Scientist: The site on Veg protein from Bacillota mixes greasy helix and strand side chains with lysines, asparagines and acids. How does a nanobody cover the nonpolar parts while satisfying the polar groups among them?

The target sequence is: MTIEKIKNNIDSKKGNNVKVIYNGSRNKKEEYEGIIKEVYNYIFIIKTDGNEVKSFSYRDVLTNTIELFFDKV

The starting nanobody is: QVQLQESGGGLVQAGGSLRLSCAASGRTSSIKAMGWFRQAPGKEREFVATIMLSSGSTYYTDSVKGRFTISRDNAKNTVYLQMNSLKPDDTAVYYCAADNDVIVDTYGGDGWDYWGQGTQVTVSS

Folding the sequences together gives this model.
């Protein structure tokens, strides 16, 4: 699994609904639902259902700092 | 490189419970997620539940939320699907699947790397 494969996967799902689980806190998981809004070279942007803008790196996906679940379009 | 073996299927009355198991063997260190799909006669295969093996994070299709629970035993390379409050509409062949990707697609299973042979679950009225 490479960063380039992760970026290409996310790029192919731009505009799709995504569930994000964030694992970066002390034994707490945070859940977001939103849409892949923008895809850049090192980061991508999710606009949440609450209209917040969140940025994540592709490395965050590789290390399971965030987990992405995509449903049917 | 990875073999998946399901067990625990059978015939059960509506309202009853079953527990499915899926044991993974072979080169299991590359597996990031495991999950369950099901296919009823004449229907497309549909996603049921998945678990990320490293974190234990779970995701369920809406029709099973609150009734089914996916869990894992990483020491045994095994995942379980506890199915409670079963309905006739849950009747299907249940397939275990495993995925090497860190991004989980829940639609139809087309991107999942490994599949079991399936176990029949039949829920009678």
């Amino acid at each position: 699994m490479t960063i380039e494969k992760i970026k290409n996967n996310i790029d192919s799902k731009k505009g799709n609904n995504v569930k994000v689980i964030y694992n970066g806190s002390r034994n707490k998981k945070e859940e977001y639902e939103g849409i892949i809004k923008e895809v850049y070279n090192y980061i991508f942007i999710i606009k949440t259902d609450g209209n917040e803008v969140k940025s994540f790196s592709y490395r965050d996906v590789l290390t399971n700092t965030i987990e992405l679940f995509f449903d049917k379009v | 490189q990875v073999q998946l073996q399901e067990s625990g299927g059978g015939l059960v009355q509506a309202g009853g419970s079953l527990r499915l198991s899926c044991a993974a063997s072979g080169r299991t260190s590359s597996i990031k997620a495991m999950g369950w799909f099901r296919q009823a006669p004449g229907k497309e295969r549909e996603f049921v539940a998945t678990i990320m093996l490293s974190s234990g994070s779970t995701y369920y299709t809406d029709s099973v939320k609150g009734r089914f629970t996916i869990s894992r035993d990483n020491a045994k390379n095994t995942v379980y699907l506890q199915m409670n409050s079963l309905k006739p509409d849950d009747t299907a062949v249940y397939y275990c699947a495993a995925d090497n990707d860190v991004i989980v697609d829940t639609y139809g299973g087309d991107g999942w790397d490994y599949w079991g042979q399936g176990t029949q679950v039949t829920v009678s009225s």

Colleague: The structures and binding outcomes here are all computational estimates, and none has been measured. Numbering runs sequentially along each chain, not by an antibody scheme. At the start, the binder's CDR3 pairs its backbone with target Leu68 and Phe70, while CDR2 lies by target Lys29, Glu67 and Phe69. Each variant is compared with the baseline, the best design up to that point.

Scientist: What does D101F do in the binder's CDR3?

Colleague: It is predicted to strengthen binding. Asp101 touches only target Met1, whereas Phe101 also reaches Lys5, Ile6 and Asn9. The ring probably helps by covering more of that helix, although binder Ser54 loses its hydrogen bond to target Asn64. This variant becomes the baseline.

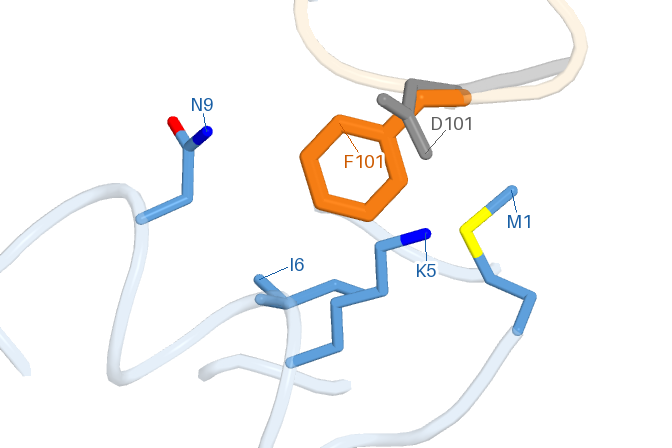
D101F is shown near target Met1, Lys5, Ile6 and Asn9, with the old side chain gray, the new one orange and target residues blue. Each close-up shows one of several predicted models, with close polar atoms joined by dashes; only those that persist from model to model count as bonds in the text.

Scientist: And M52F, in CDR2?

Colleague: The predicted effect is strongly negative, so Met52 stays. Both side chains lie against target Glu67 and Phe69, and farther off, binder Tyr107 loses a hydrogen bond to target Asn16. A rigid ring may fit less easily here than flexible methionine, but the contacts do not explain so large a drop.

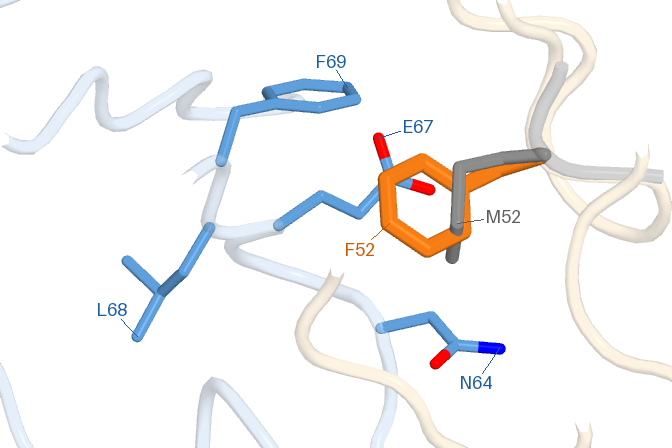
M52F is shown with target Asn64, Glu67, Leu68 and Phe69.

Scientist: What about S57D in CDR2 with V104F in CDR3?

Colleague: The pair is computed to be highly unfavorable and is dropped. No reliable complex emerges, so only the old contacts can guide us. Ser57 hydrogen-bonds to target Lys29 and Glu67, and aspartate could repel that glutamate. Val104 pairs with the target strand beside Phe69, where a ring might crowd. Either could be responsible.

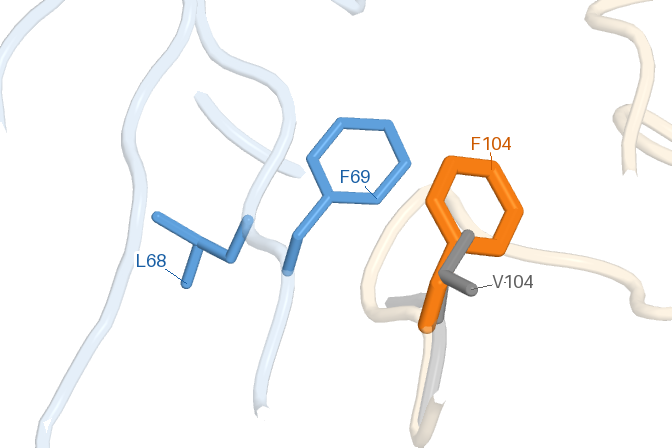
V104F is shown with target Leu68 and Phe69.

Scientist: Suppose S57D comes with S54F instead.

Colleague: That is predicted to weaken binding greatly, and the baseline stands. Ser54 only grazes target Asn64, so phenylalanine adds bulk by a polar loop, though the modelled complex is too uncertain to place it. S57D is shared with the previous variant, which casts suspicion on it without isolating it.

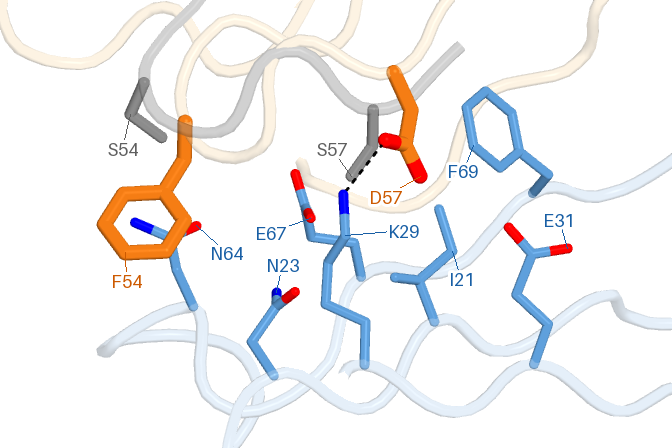
S57D and S54F are shown with target Ile21, Asn23, Lys29, Glu31, Asn64, Glu67 and Phe69.

Scientist: How do S55Y in CDR2 and V102P in CDR3 fare?

Colleague: Together they are computed to be favorable, and both enter the baseline. Tyr55 gives up serine's hydrogen bond to target Glu67, keeps the backbone bond to Lys29, and rests against Asn23 and Asn64. Pro102 retains valine's contacts with target Ile6 and Val61, trading Met1 for Leu62. Binder Lys32 also gains a hydrogen bond to that leucine's backbone. Broader coverage or a stiffer loop could account for the gain.

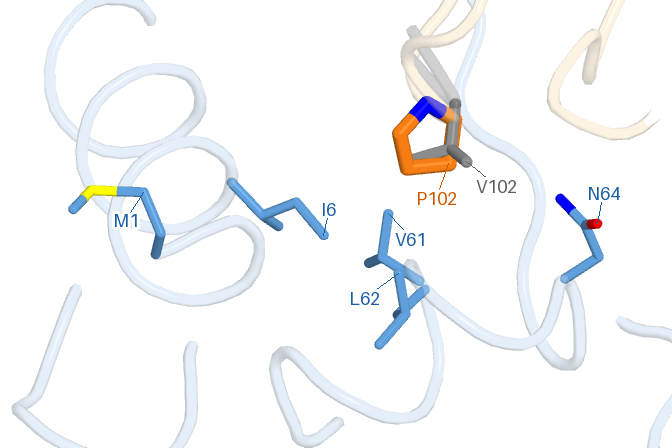
V102P is shown with target Met1, Ile6, Val61, Leu62 and Asn64.

Scientist: What happens with Y55N, S57N and Y59N in CDR2, plus D105G in CDR3?

Colleague: The predicted effect is severely negative, and none is kept. The binder has no dependable placement. It gives up the Tyr55 ring, the Tyr59 ring against target Lys19 and Phe69, and the Ser57 hydroxyl, while glycine may loosen CDR3. Lost aromatic surface is a plausible cause, but the replacements cannot be separated.

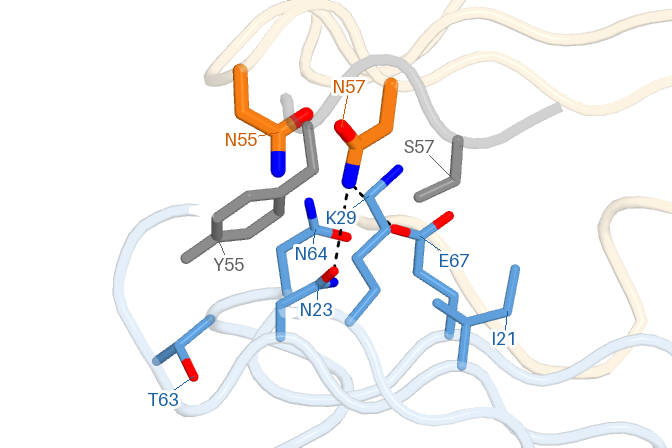
Y55N and S57N are shown with target Ile21, Asn23, Lys29, Thr63, Asn64 and Glu67.

Scientist: And S54R with Y55I, side by side in CDR2?

Colleague: They are predicted to weaken binding, so the baseline holds. Where Ser54 simply touches target Asn64, Arg54 hydrogen-bonds to it and to the Thr63 backbone. Ile55 meets target Asn64 and Glu67 but loses tyrosine's contacts with Asn23 and Lys29, and binder Lys32 lets go of target Leu62. Those losses may outweigh the new bonds.

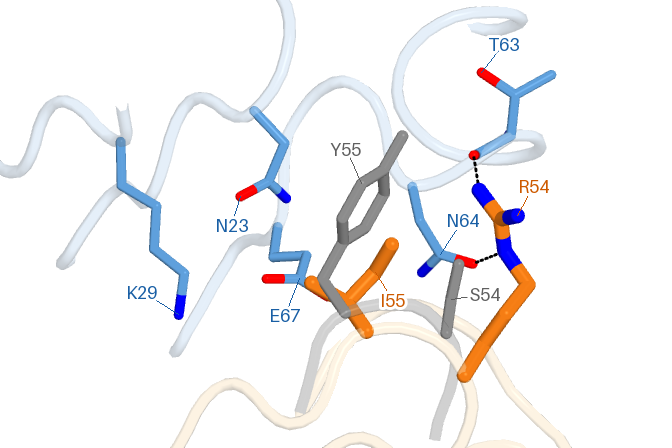
Y55I and S54R are shown with target Asn23, Lys29, Thr63, Asn64 and Glu67.

Scientist: What does M52F do now that Tyr55 and Pro102 are present?

Colleague: It is computed to be unfavorable, though less so than before, and is left out. The ring again meets the same target residues as methionine, Glu67 and Phe69. Binder Lys32 switches from the target's Leu62 backbone to Asn64, suggesting a local shift with no net benefit.

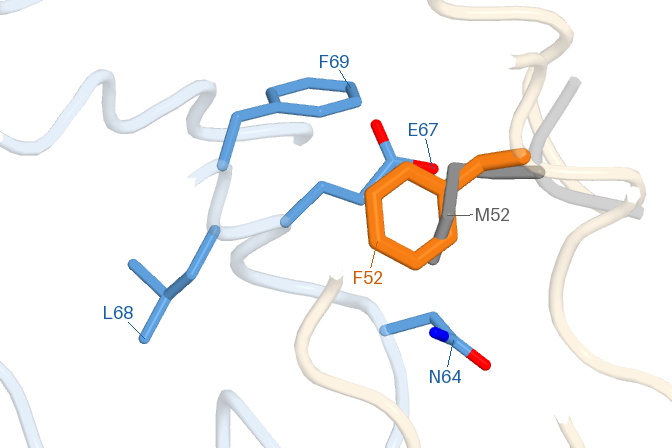
M52F is shown amid target Asn64, Glu67, Leu68 and Phe69.

Scientist: How about I103M and V104M, in the middle of CDR3?

Colleague: These are predicted to weaken binding drastically and are discarded, with no trustworthy complex to inspect. In the baseline, Ile103 nestles among target Asn9, Ile10, Val61, Leu68 and Phe70, while Val104 pairs with the strand. Both branch at the beta carbon, which favors an extended backbone. Methionine is also nonpolar, but may not hold that shape as well.

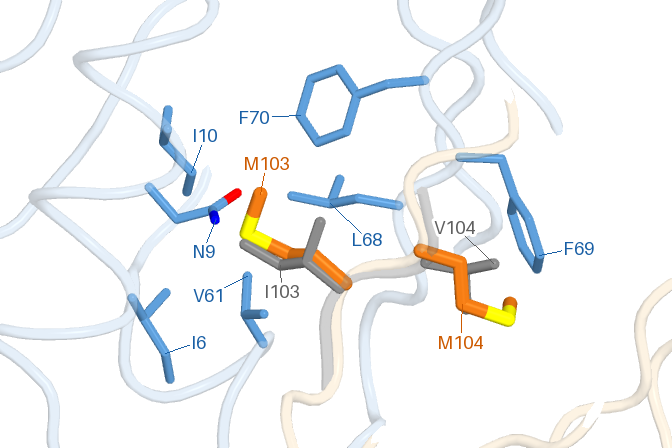
I103M and V104M are shown with target Ile6, Asn9, Ile10, Val61, Leu68, Phe69 and Phe70.

Scientist: What is the effect of D105P, just along the loop?

Colleague: The predicted effect is large and negative, so Asp105 remains. Aspartate lightly touches target Lys13 and Phe70, while proline only brushes Phe70, and binder Lys32 loses its bond to target Leu62. Those small changes explain little. Removing a negative charge near the lysine, or constraining the backbone between strand-pairing residues, could matter more.

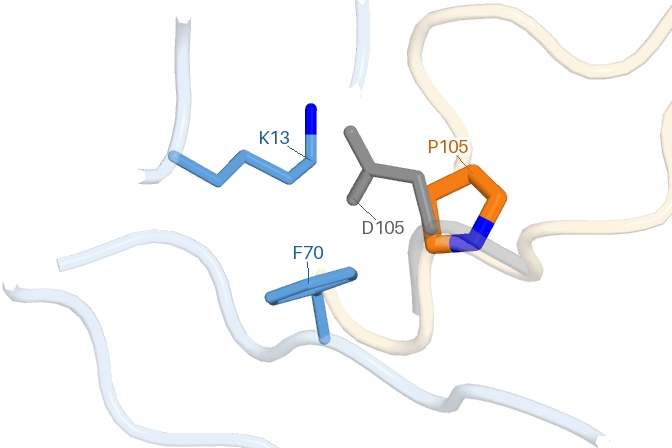
D105P is shown with target Lys13 and Phe70.

Scientist: And V104L by itself?

Colleague: It is computed to be very unfavorable, and Val104 is retained. Leucine preserves the backbone hydrogen bonds to target Leu68 and Phe70 and the contact with Phe69, but binder Thr106 loses its bond to target Asp71. A preference for a compact, beta-branched residue would fit this and the earlier phenylalanine and methionine variants.

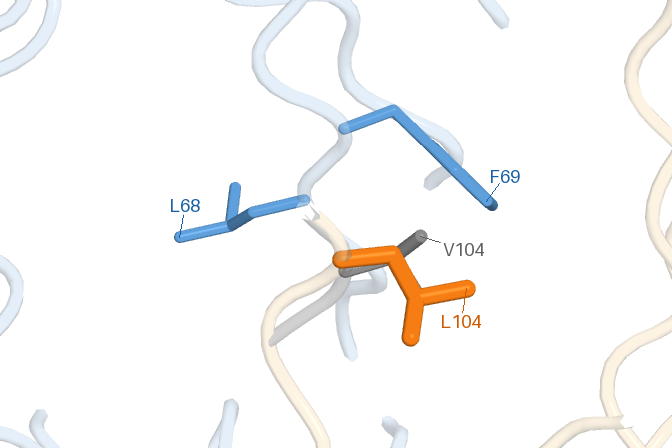
V104L is shown with target Leu68 and Phe69.

Scientist: What of M52F and S54R in CDR2, combined with F101D and G111F in CDR3?

Colleague: This combination is predicted to strengthen binding and becomes the baseline. Gly111 has no lasting target contact, whereas Phe111 reaches target Asn9, Lys13 and Phe70. Position 101 gives up its ring against the helix, but the restored aspartate forms a salt bridge with target Lys5. Arg54 adds a hydrogen bond to the target's Thr63 backbone, while Phe52 touches Glu67 without methionine's Phe69 contact. Covering the helix from position 111 may free position 101 for charge pairing, but no single replacement can take the credit.

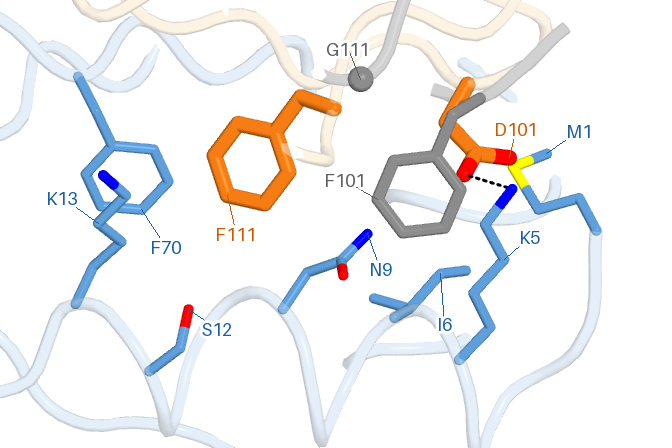
F101D and G111F are shown with target Met1, Lys5, Ile6, Asn9, Ser12, Lys13 and Phe70.

Scientist: From there, what do F52M and R54K do?

Colleague: Their predicted effect is sharply negative, and neither is adopted. Met52 regains target Phe69, and Lys54 reproduces arginine's contacts with target Thr63 and Asn64. Elsewhere, binder Asp101 loses its salt bridge to target Lys5, and binder Phe47 and Tyr59 leave target Phe69 and Ile21, respectively. Those indirect losses may matter, since the local contacts offer no explanation.

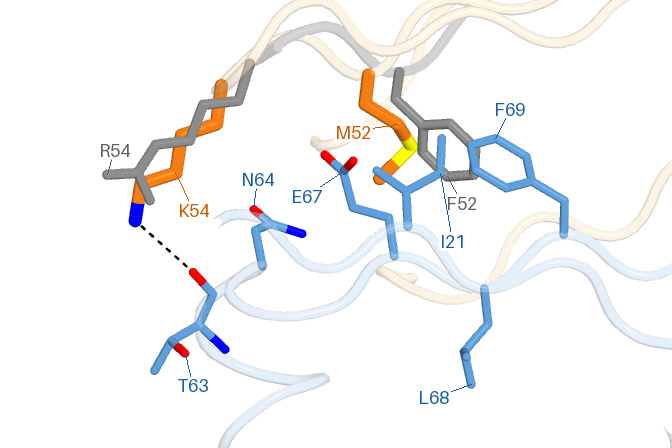
F52M and R54K are shown with target Ile21, Thr63, Asn64, Glu67, Leu68 and Phe69.

Scientist: What about reversing a charge in CDR3 with D105K?

Colleague: That is predicted to weaken binding severely, so the baseline is unchanged. Asp105 now forms a salt bridge with target Lys13 and lies against Phe70. The lysine variant yields no credible arrangement, but it presumably turns attraction into repulsion. Every variant tried without this aspartate fares much worse, consistent with a need for negative charge here.

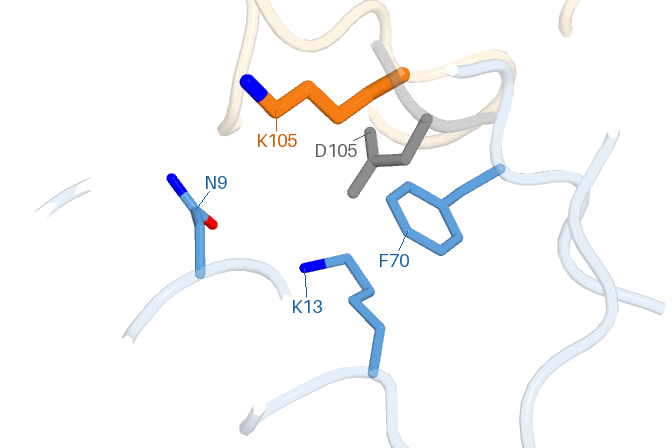
D105K is shown with target Asn9, Lys13 and Phe70.

Scientist: And T50A together with F52M, both in CDR2?

Colleague: The predicted effect is positive, and both are carried forward. Ala50 gives up threonine's contact with target Phe69, and Met52 touches Glu67 just as phenylalanine does. Arg54 loses its bond to target Thr63. The gains lie elsewhere: binder Asp99 forms a salt bridge with target Lys5, Asp101 meets target Ile6, and Tyr55 meets target Glu67. Trimming bulk may let the binder settle differently, though the share of each replacement is unknown.

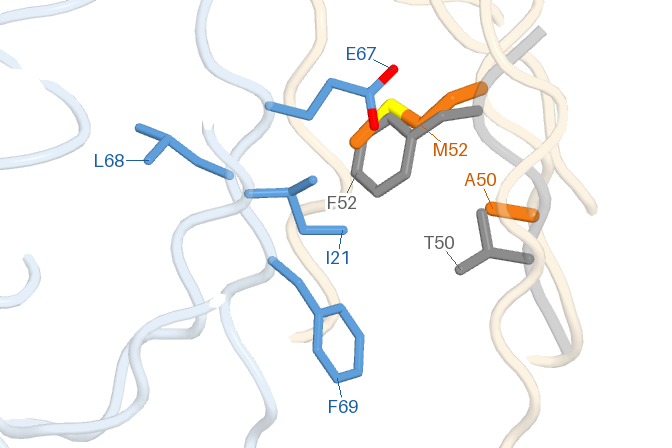
F52M and T50A are shown with target Ile21, Glu67, Leu68 and Phe69.

Scientist: How does M52F fare alongside I103L in CDR3?

Colleague: The pair is computed to be markedly unfavorable and is set aside. Phe52 adds contacts with target Leu68 and Phe69, while Leu103 exchanges isoleucine's contact with target Ile6 for Asn9. Binder Asp99, Asp101 and Asp105 lose interactions with target Lys5, Ile6 and Asn9, respectively. That suggests a poorer fit along the helix, which either replacement might cause.

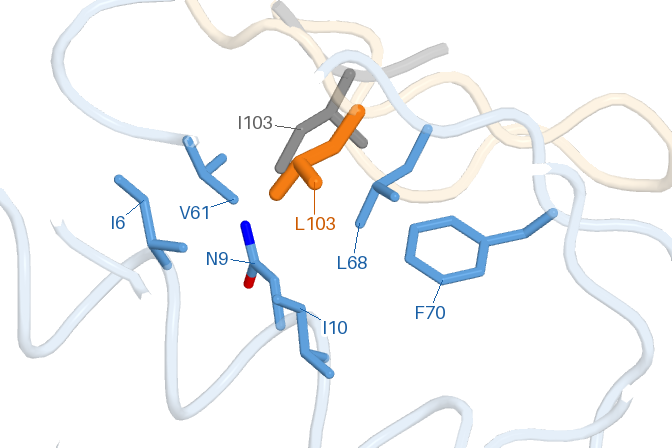
I103L is shown with target Ile6, Asn9, Ile10, Val61, Leu68 and Phe70.

Scientist: What happens with M52R in CDR2 and F111P in CDR3?

Colleague: They are predicted to weaken binding greatly, leaving the baseline in place. Arginine might seem suited to target Glu67, which Met52 touches, but no convincing complex appears. In this baseline, Phe111 lies along target Lys5, Asn8 and Asn9 and makes a backbone hydrogen bond to Lys5. Proline removes both the aromatic ring and the backbone NH, a plausible cost, though arginine may contribute too.

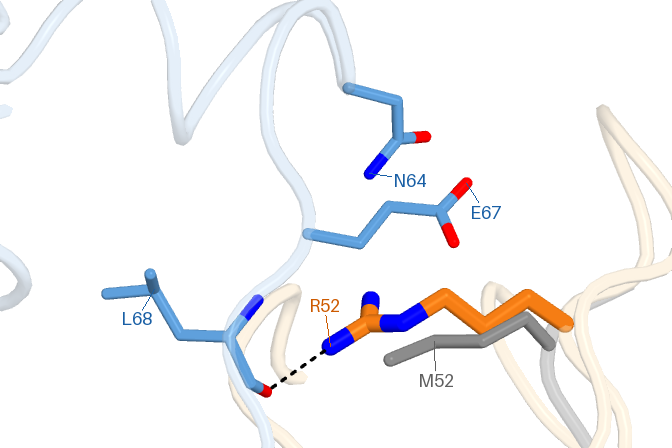
M52R is shown with target Asn64, Glu67 and Leu68.

Scientist: Which design is best overall?

Colleague: The one carrying T50A, S54R, S55Y, V102P and G111F, with Met52 and Asp101 back as they began. It is predicted to bind far better than the start, and its modelled interface is confident.

Its sequence is: QVQLQESGGGLVQAGGSLRLSCAASGRTSSIKAMGWFRQAPGKEREFVAAIMLRYGSTYYTDSVKGRFTISRDNAKNTVYLQMNSLKPDDTAVYYCAADNDPIVDTYGGDFWDYWGQGTQVTVSS

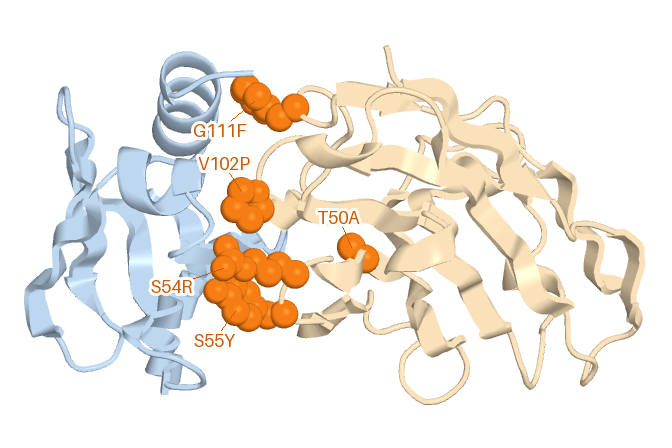
The whole final complex is shown with the target pale blue, the binder pale orange and side chains that differ from the start as orange spheres.

Scientist: So what does this target want from a binder?

Colleague: The predictions favor a CDR3 that pairs with the target strand through the backbones of Pro102, Val104 and Thr106. Beta-branched side chains suit its center, with Ile103 among target Ile6, Val61, Leu68 and Phe70, and Val104 against Phe69. Around that core they favor acids facing the helix lysines: binder Asp99, Asp101 and Asp113 at target Lys5, and Asp105 at target Lys13. Aromatic rings cover the margins, with binder Phe111 along the helix, Tyr107 by target Lys13 and Phe70, Tyr55 by target Asn23, and Tyr59 on target Phe69. Ala50, Met52 and Arg54 work as a set in CDR2, although the preference at position 52 depends on context.

The predictions argue most directly against leucine at binder position 104 and proline or lysine at 105. On weaker evidence from combined replacements, they also discourage changing Ile103, placing an acid at 57, or removing the rings at 55, 59 and 111.